Designing a minibinder against a LAGLIDADG homing endonuclease protein

The target is a LAGLIDADG domain-containing homing endonuclease protein from the TACK group.

Target sequence: MKKFSVLDAKKVLYSILNGELDRKKGLEKLASIKTKNKVLKGYIFGVTSILDKKYKRYSFNVDNANLKDLKRLEKIMSELGNNRFLSDFEKGYFLSWKDYLQYILRKLGRGIYNQ

Starting binder: MSEEEKKEIEEEIERELERLKALKKEFYSAFKEAKERGEANPLSSPSIDLLEKIRSSYRELRKLFSKLGGPDVEPTIEAVAEAVGSELEELAEE

The two are predicted to dock like this:
Amino acid sequence: MKKFSVLDAKKVLYSILNGELDRKKGLEKLASIKTKNKVLKGYIFGVTSILDKKYKRYSFNVDNANLKDLKRLEKIMSELGNNRFLSDFEKGYFLSWKDYLQYILRKLGRGIYNQ
Amino acid sequence: MSEEEKKEIEEEIERELERLKALKKEFYSAFKEAKERGEANPLSSPSIDLLEKIRSSYRELRKLFSKLGGPDVEPTIEAVAEAVGSELEELAEE
Repeated sequence: MKKFSVLDAKKVLYSILNGELDRKKGLEKLASIKTKNKVLKGYIFGVTSILDKKYKRYSFNVDNANLKDLKRLEKIMSELGNNRFLSDFEKGYFLSWKDYLQYILRKLGRGIYNQ
Repeated sequence: MSEEEKKEIEEEIERELERLKALKKEFYSAFKEAKERGEANPLSSPSIDLLEKIRSSYRELRKLFSKLGGPDVEPTIEAVAEAVGSELEELAEE
């Protein structure tokens, strides 16, 4: 069986956000993954904190964030997710948040141009 | 590089590691306090500013380790990352 990767977890995240995959089913799929890869474990935890209301305590409230703050946060998360001084679990968590913020920023850009 | 210069850099690294540990402890304490309440952490000024400080501390550590000897310190950098710890993983487990 092919090993489940961070890229596969990113595809699940984006499929849920695009409305192509049911959120509950996607989260259950991620929760079922057994791995010793701590980057992947952290990534899945991050996705869970983004999408699962029960885990919002591990997330950031971006609901009313303006564009400037979203861009600032995305830059920080990206740098932390690629920083070798972080533990692998932390890298995974921040990478998931960077991918989520990038998705939001792309959607906001599309909305602006669709006006 | 002299032995005195190397020791000074190593002392700076030690101070920056202690600063980083304190910053991370402060940042993740909001997760511990929010766990019982089930609320997302606010993006108020202190939260974003604290992440900026953590990022800056990691950048400073990178500079300091680069001064010591570039690639020859990679195992030391990995050991530092483990020593600074993963408070987040501990929170995720309980």

All structures and binding outcomes here are computed predictions, not measurements.

1. Would a binder with Lys24 to Ile, Phe31 to Trp, Glu87 to Gln and Leu88 to Phe be a stronger or a weaker candidate? Result: far weaker, the prediction says. No reliable complex emerges, so the starting design remains the template, the design on which substitutions are made. Its Phe31 rests on target Tyr58, Phe60 and Tyr93, and its Leu88 on target Phe45, Phe89, Glu90 and Tyr93. Larger side chains may crowd these aromatic patches.

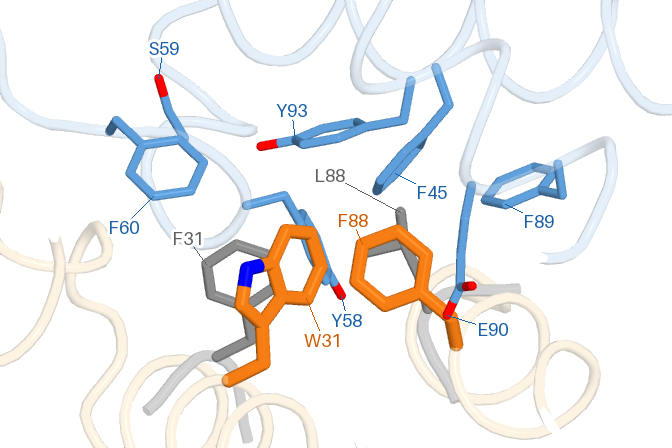
Phe31 to Trp and Leu88 to Phe near target Phe45, Phe60 and Tyr93, with old side chains gray, new ones orange and target residues blue. The close-ups each come from a single predicted structure, whose polar contacts are dashed; the discussion ignores those that don't recur across predictions.

2. Are Arg55 to Met, Ser86 to Trp, Leu88 to Arg and Ala92 to Val favourable together? Result: no, they are predicted to be highly unfavourable. The binder finds no dependable placement, and the template stays. Arg88 would bring charge into a largely aromatic patch, while Met55 cannot form the salt bridge to target Glu79. Either could contribute.

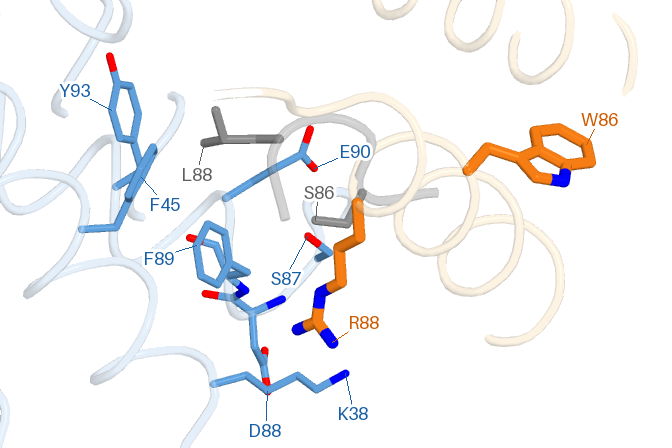
Leu88 to Arg and Ser86 to Trp, overlaid on the template's pose near target Phe45, Phe89 and Glu90.

3. Do Arg62 to Glu, Ser66 to Asp, Glu87 to Phe and Leu88 to Ile leave the target bound more firmly? Result: yes, more firmly in the model, and this becomes the template. In helix 2, Arg62 only grazed target Phe85, whereas Glu62 hydrogen-bonds to target Asn83 and Arg84. Both new acids form salt bridges with that arginine, displacing binder Glu74. In helix 4, Phe87 reaches target Glu90 and Ile88 keeps leucine's partners. Charge matching is a plausible, though not isolated, source of the gain.

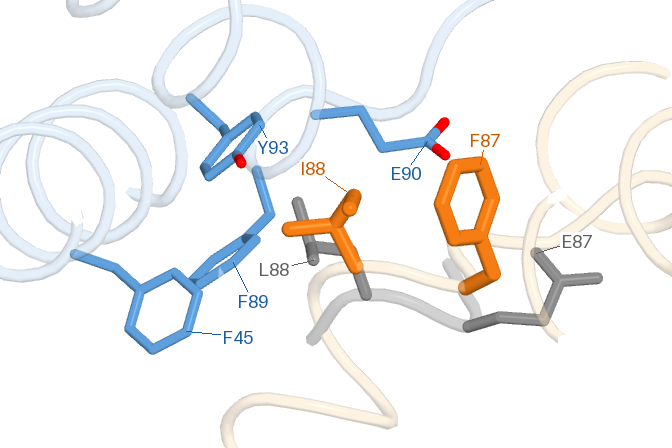
Leu88 to Ile and Glu87 to Phe beside target Phe45, Phe89, Glu90 and Tyr93.

4. Is the candidate stronger or weaker with Glu39 to Lys, Leu51 to Gly, Ala81 to Leu and Phe87 to Tyr? Result: much weaker, by prediction, so the template stands. Leu51 in helix 2 lay against target Phe60, Ile76, Met77 and Leu80, but glycine only brushes Ile76. Emptying this hydrophobic site, with a residue that also destabilizes helices, probably outweighs Leu81's added contact with target Leu86.

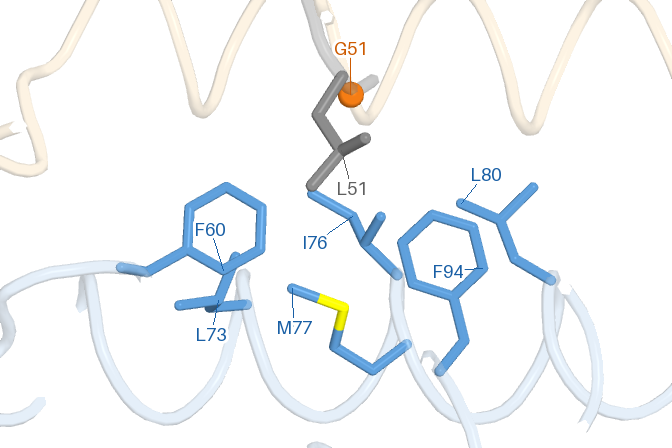
Leu51 to Gly facing target Phe60, Ile76, Met77 and Leu80.

5. Could Phe31 to Met, Glu39 to Arg, Leu51 to Phe and Leu61 to Pro be a favourable change? Result: no, the model finds it strongly unfavourable. Without a credible pose, the variant is set aside. Proline may break helix 2 where Leu61 meets target Phe85, so we cannot tell whether a ring would fit at binder position 51.

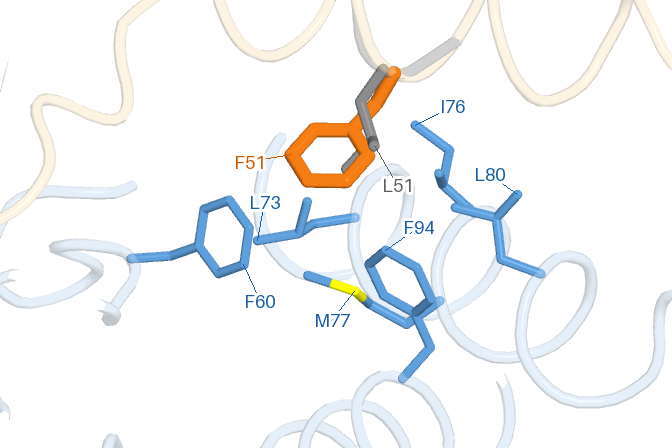
Leu51 to Phe among target Phe60, Leu73, Ile76 and Leu80.

6. Is the target held more firmly after Asn41 to Leu, Ile48 to Leu, Arg55 to Lys and Val84 to Leu? Result: yes, the predicted hold is firmer, and all four are carried forward. Loop residue Leu41 keeps the backbone hydrogen bonds to target Ser59 and Asn61 and adds packing on Phe60. Leu48 gains target Leu73, and Leu84 skims target Phe85. Lys55 retains the bridge to target Glu79 and no longer sits close to target Lys75. Extra nonpolar contact and less repulsion may both help.

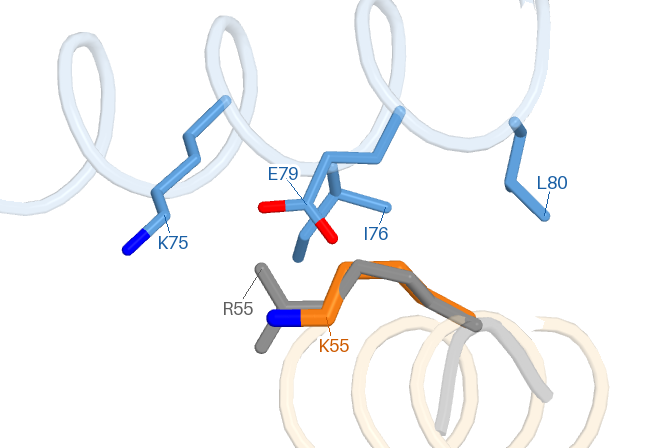
Arg55 to Lys near target Lys75, Ile76, Glu79 and Leu80.

7. Would Glu62 to Ala, Phe65 to Leu, Ala81 to Val and Leu91 to Val make a stronger or a weaker candidate? Result: a far weaker one is predicted, and the template holds. The latter three residues keep their partners. Ala62, however, loses the hydrogen bond to target Asn83 and keeps only its own backbone bond to Arg84. That thinner polar network is a likely cost, along with binder Lys55's lost bridge to target Glu79.

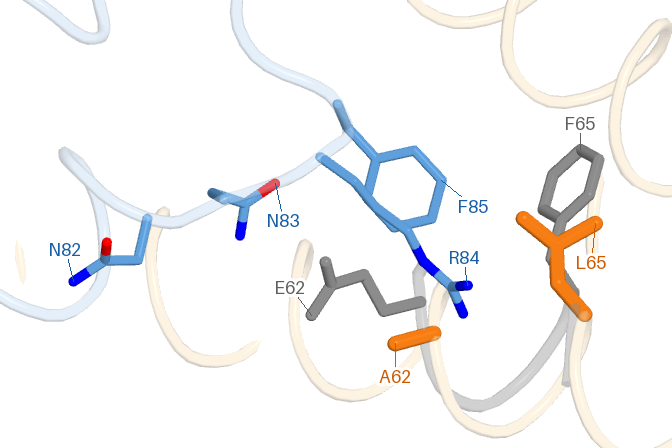
Glu62 to Ala and Phe65 to Leu beside target Asn83, Arg84 and Phe85.

8. Does binding benefit from Leu48 to Met, Glu62 to Arg, Ile88 to Val and Glu94 to Ala? Result: no, it is expected to suffer badly. No trustworthy complex forms, and we keep the template. Val88 may underfill the patch around target Phe45 and Tyr93. Arg62 restores a positive charge near target Arg84, though the starting design docked with that same residue.

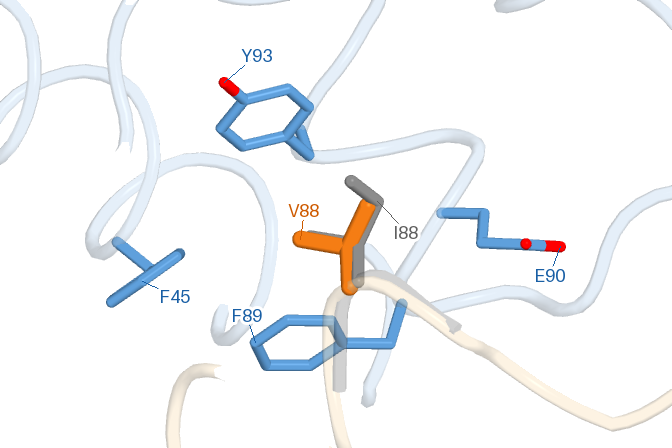
Ile88 to Val against target Phe45, Phe89, Glu90 and Tyr93.

9. Do Ile54 to Met, Glu62 to Lys, Ser86 to Ala and Phe87 to Glu give a firmer hold? Result: no, a much looser one in the model, so the template remains. Lys62 gives up the bonds to target Asn83 and Arg84 and merely brushes Phe85, consistent with this loop preferring an acid. Binder positions 86 and 87 also let go of target Glu90, and position 86 loses its hydrogen bond to target Ser87.

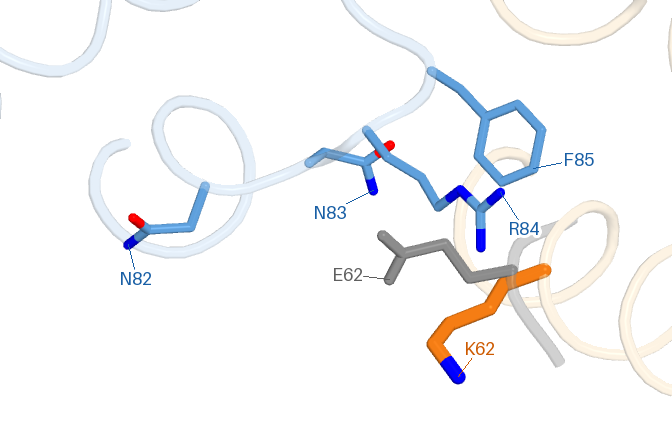
Glu62 to Lys near target Asn83, Arg84 and Phe85.

10. Stronger or weaker: Lys35 to Asp, Glu52 to Gln, Tyr58 to Arg and Leu84 to Tyr? Result: far weaker, as computed. The pose is uncertain, and nothing is kept. Binder Tyr58 in helix 2 nestles among target Leu80, Asn83, Phe85 and Leu86, a mostly nonpolar site that probably suits arginine poorly. Gln52 also removes the charge that paired with target Arg72.

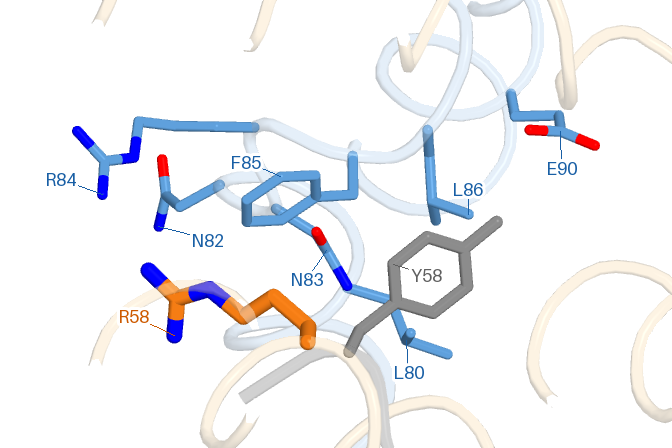
Binder Tyr58 to Arg among target Leu80, Asn83, Phe85 and Leu86.

11. Are Phe27 to Tyr, Leu51 to Ala, Leu84 to Met and Glu89 to Asn a favourable set? Result: no, very unfavourable by prediction. The binder cannot be placed reliably, and the template is unchanged. Ala51 shortens a side chain that reached target Phe60 and Ile76, echoing step 4. Tyr27 adds a hydroxyl near the same Phe60, and Asn89 cannot form a salt bridge with target Lys38, so the cause stays open.

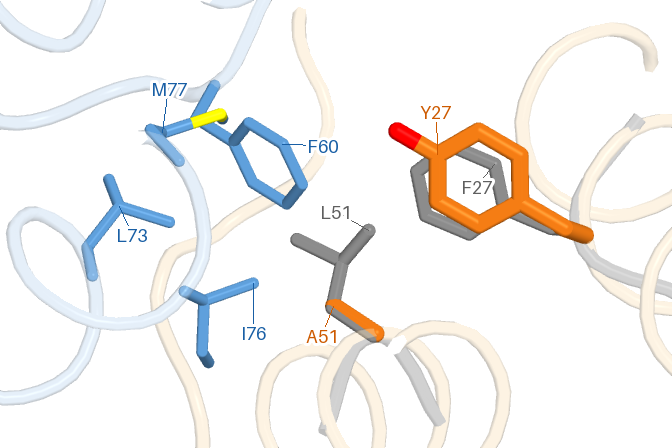
Leu51 to Ala and Phe27 to Tyr near target Phe60 and Ile76.

12. Will Lys32 to Arg, Ser47 to Thr, Leu48 to Phe and Ile77 to Val grip the target more firmly? Result: yes, more firmly according to the model, giving a new template. Phe48 in helix 2 adds target Ile76 to its contacts with Asp69, Arg72 and Leu73. Val77 stays on target Phe85 but leaves Arg84, which regains a salt bridge with binder Glu62. Arg32 and Thr47 make no lasting contact. The broader packing and the bridge may share the credit.

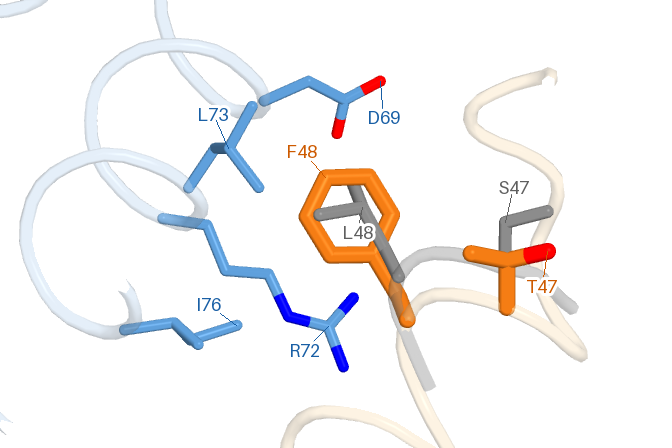
Leu48 to Phe and Ser47 to Thr near target Asp69, Arg72, Leu73 and Ile76.

13. Do Phe27 to Leu, Lys35 to Ala, Ala40 to Lys and Phe48 to Leu strengthen or weaken the candidate? Result: neither; it is predicted to be about equivalent, and the template stays. Leu27 loosens from target Phe60, Ala35 leaves target Tyr58, and Leu48 leaves target Ile76. Loop residue Lys40, meanwhile, hydrogen-bonds to the backbone of target Ser49 and Ile50, perhaps offsetting those losses.

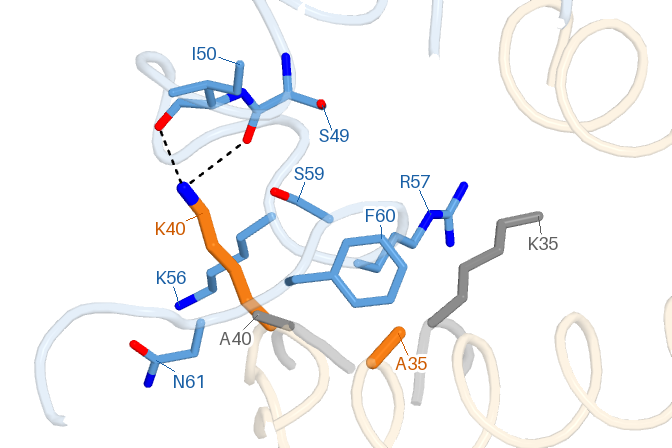
Ala40 to Lys and Lys35 to Ala near target Ser49, Ile50, Lys56 and Arg57.

14. Is it favourable to combine Ala40 to His, Ala81 to Leu, Phe87 to Leu and Glu89 to Gln? Result: no, the prediction is unfavourable, and the template is retained. His40 gains a hydrogen bond to target Ser59, but Leu87 loses touch with target Glu90. Two salt bridges also disappear, from binder position 89 to target Lys38 and from binder Glu62 to target Arg84. One new hydrogen bond apparently cannot compensate.

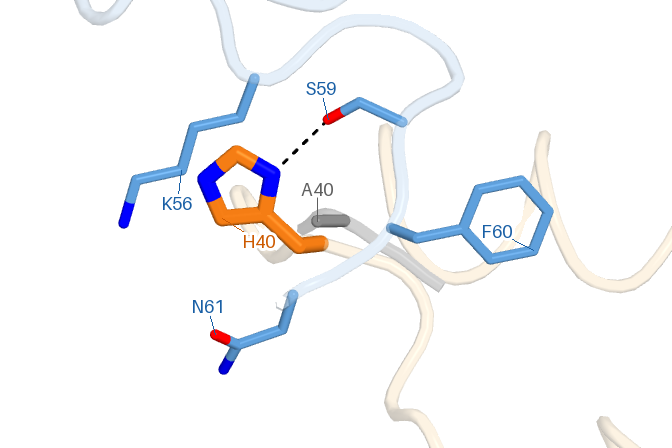
Ala40 to His beside target Lys56, Ser59, Phe60 and Asn61.

15. Is the target bound more firmly with Lys24 to Glu, Phe48 to Leu, Phe65 to Ala and Gly69 to Ala? Result: no, about as firmly in the model, so the template stands. Glu24 forfeits the bridge to target Glu90, Leu48 again leaves target Ile76, and Ala65 still touches target Phe85. The contacts do not explain why these losses cost so little. They do suggest that Lys24, Phe48 and Phe65 are replaceable, which cautions against crediting Phe48 for step 12.

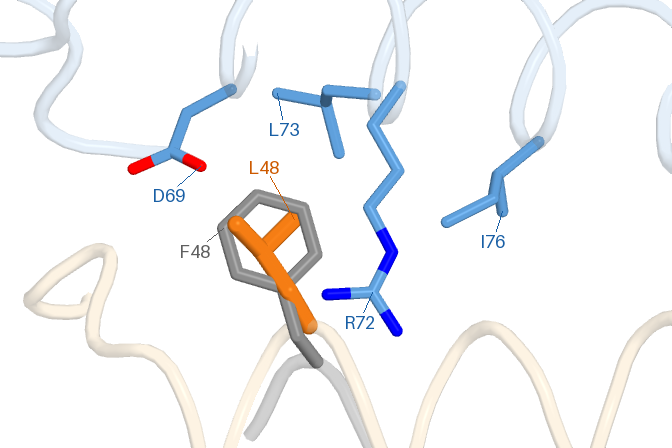
Phe48 to Leu against target Asp69, Arg72, Leu73 and Ile76.

16. Would Leu43 to Lys, Phe48 to Met, Arg59 to Pro and Ser86 to Val yield a stronger or a weaker candidate? Result: a far weaker one, the model suggests, with no convincing pose, and it is discarded. Lys43 puts charge where a loop leucine packed on target Phe60, Val62 and Leu73. Pro59 removes a bridge to target Glu79 and may kink helix 2.

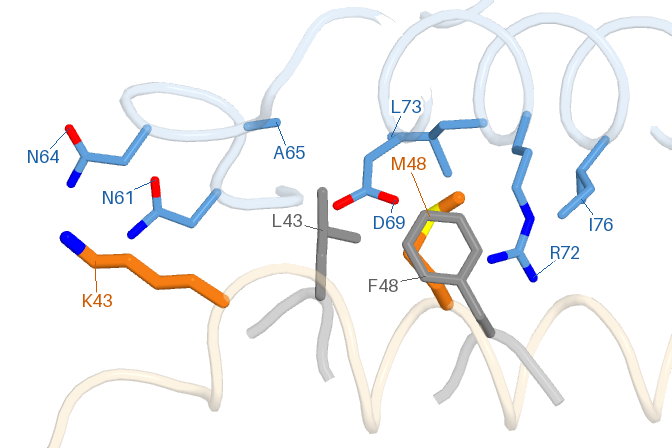
Phe48 to Met and Leu43 to Lys near target Asn61, Arg72 and Leu73.

The best design carries the substitutions of steps 3, 6 and 12. Its interface is confidently modelled, and it is predicted to bind far better than the start.

Final binder: MSEEEKKEIEEEIERELERLKALKKEFYSAFREAKERGEALPLSSPTFDLLEKIKSSYRELEKLFDKLGGPDVEPTVEAVAEALGSFIEELAEE

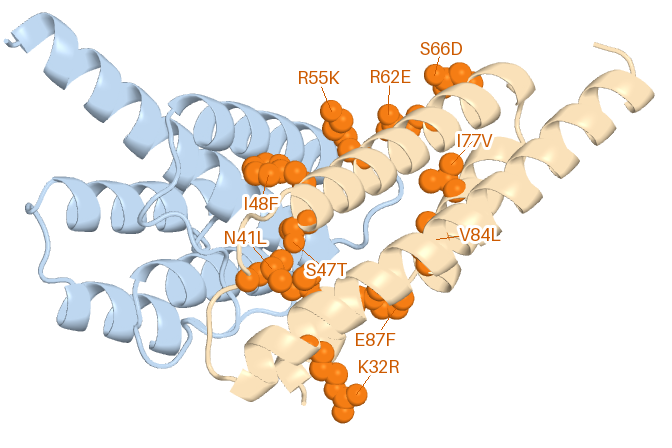
The final complex, with the target pale blue, the binder pale orange and side chains that differ from the start as orange spheres.

What does this target want? Since substitutions came in groups, each preference is an inference. The predictions favor nonpolar side chains on its hydrophobic patches: binder Phe31, Leu41 and Leu43 around target Phe60, Leu51 and either Leu or Phe at 48 along the helix bearing target Leu73 and Ile76, binder Tyr58 by target Leu80 and Phe85, and Ile or Leu at 88 against target Phe45, Phe89 and Tyr93.

Around these, they favor complementary charges: binder acids at 62 and 66 for target Arg84, at 49 and 52 for target Arg72 and at 89 for target Lys38, with bases at 55 and 59 facing target Glu79. The backbone bonds from binder position 41 to target Ser59 and Asn61 are worth preserving, while binder positions 24, 35, 40 and 65 look more forgiving. The predictions argue against shrinking Leu51, losing the acid at 62, placing charge at 43, 58 or 88, and putting proline in helix 2.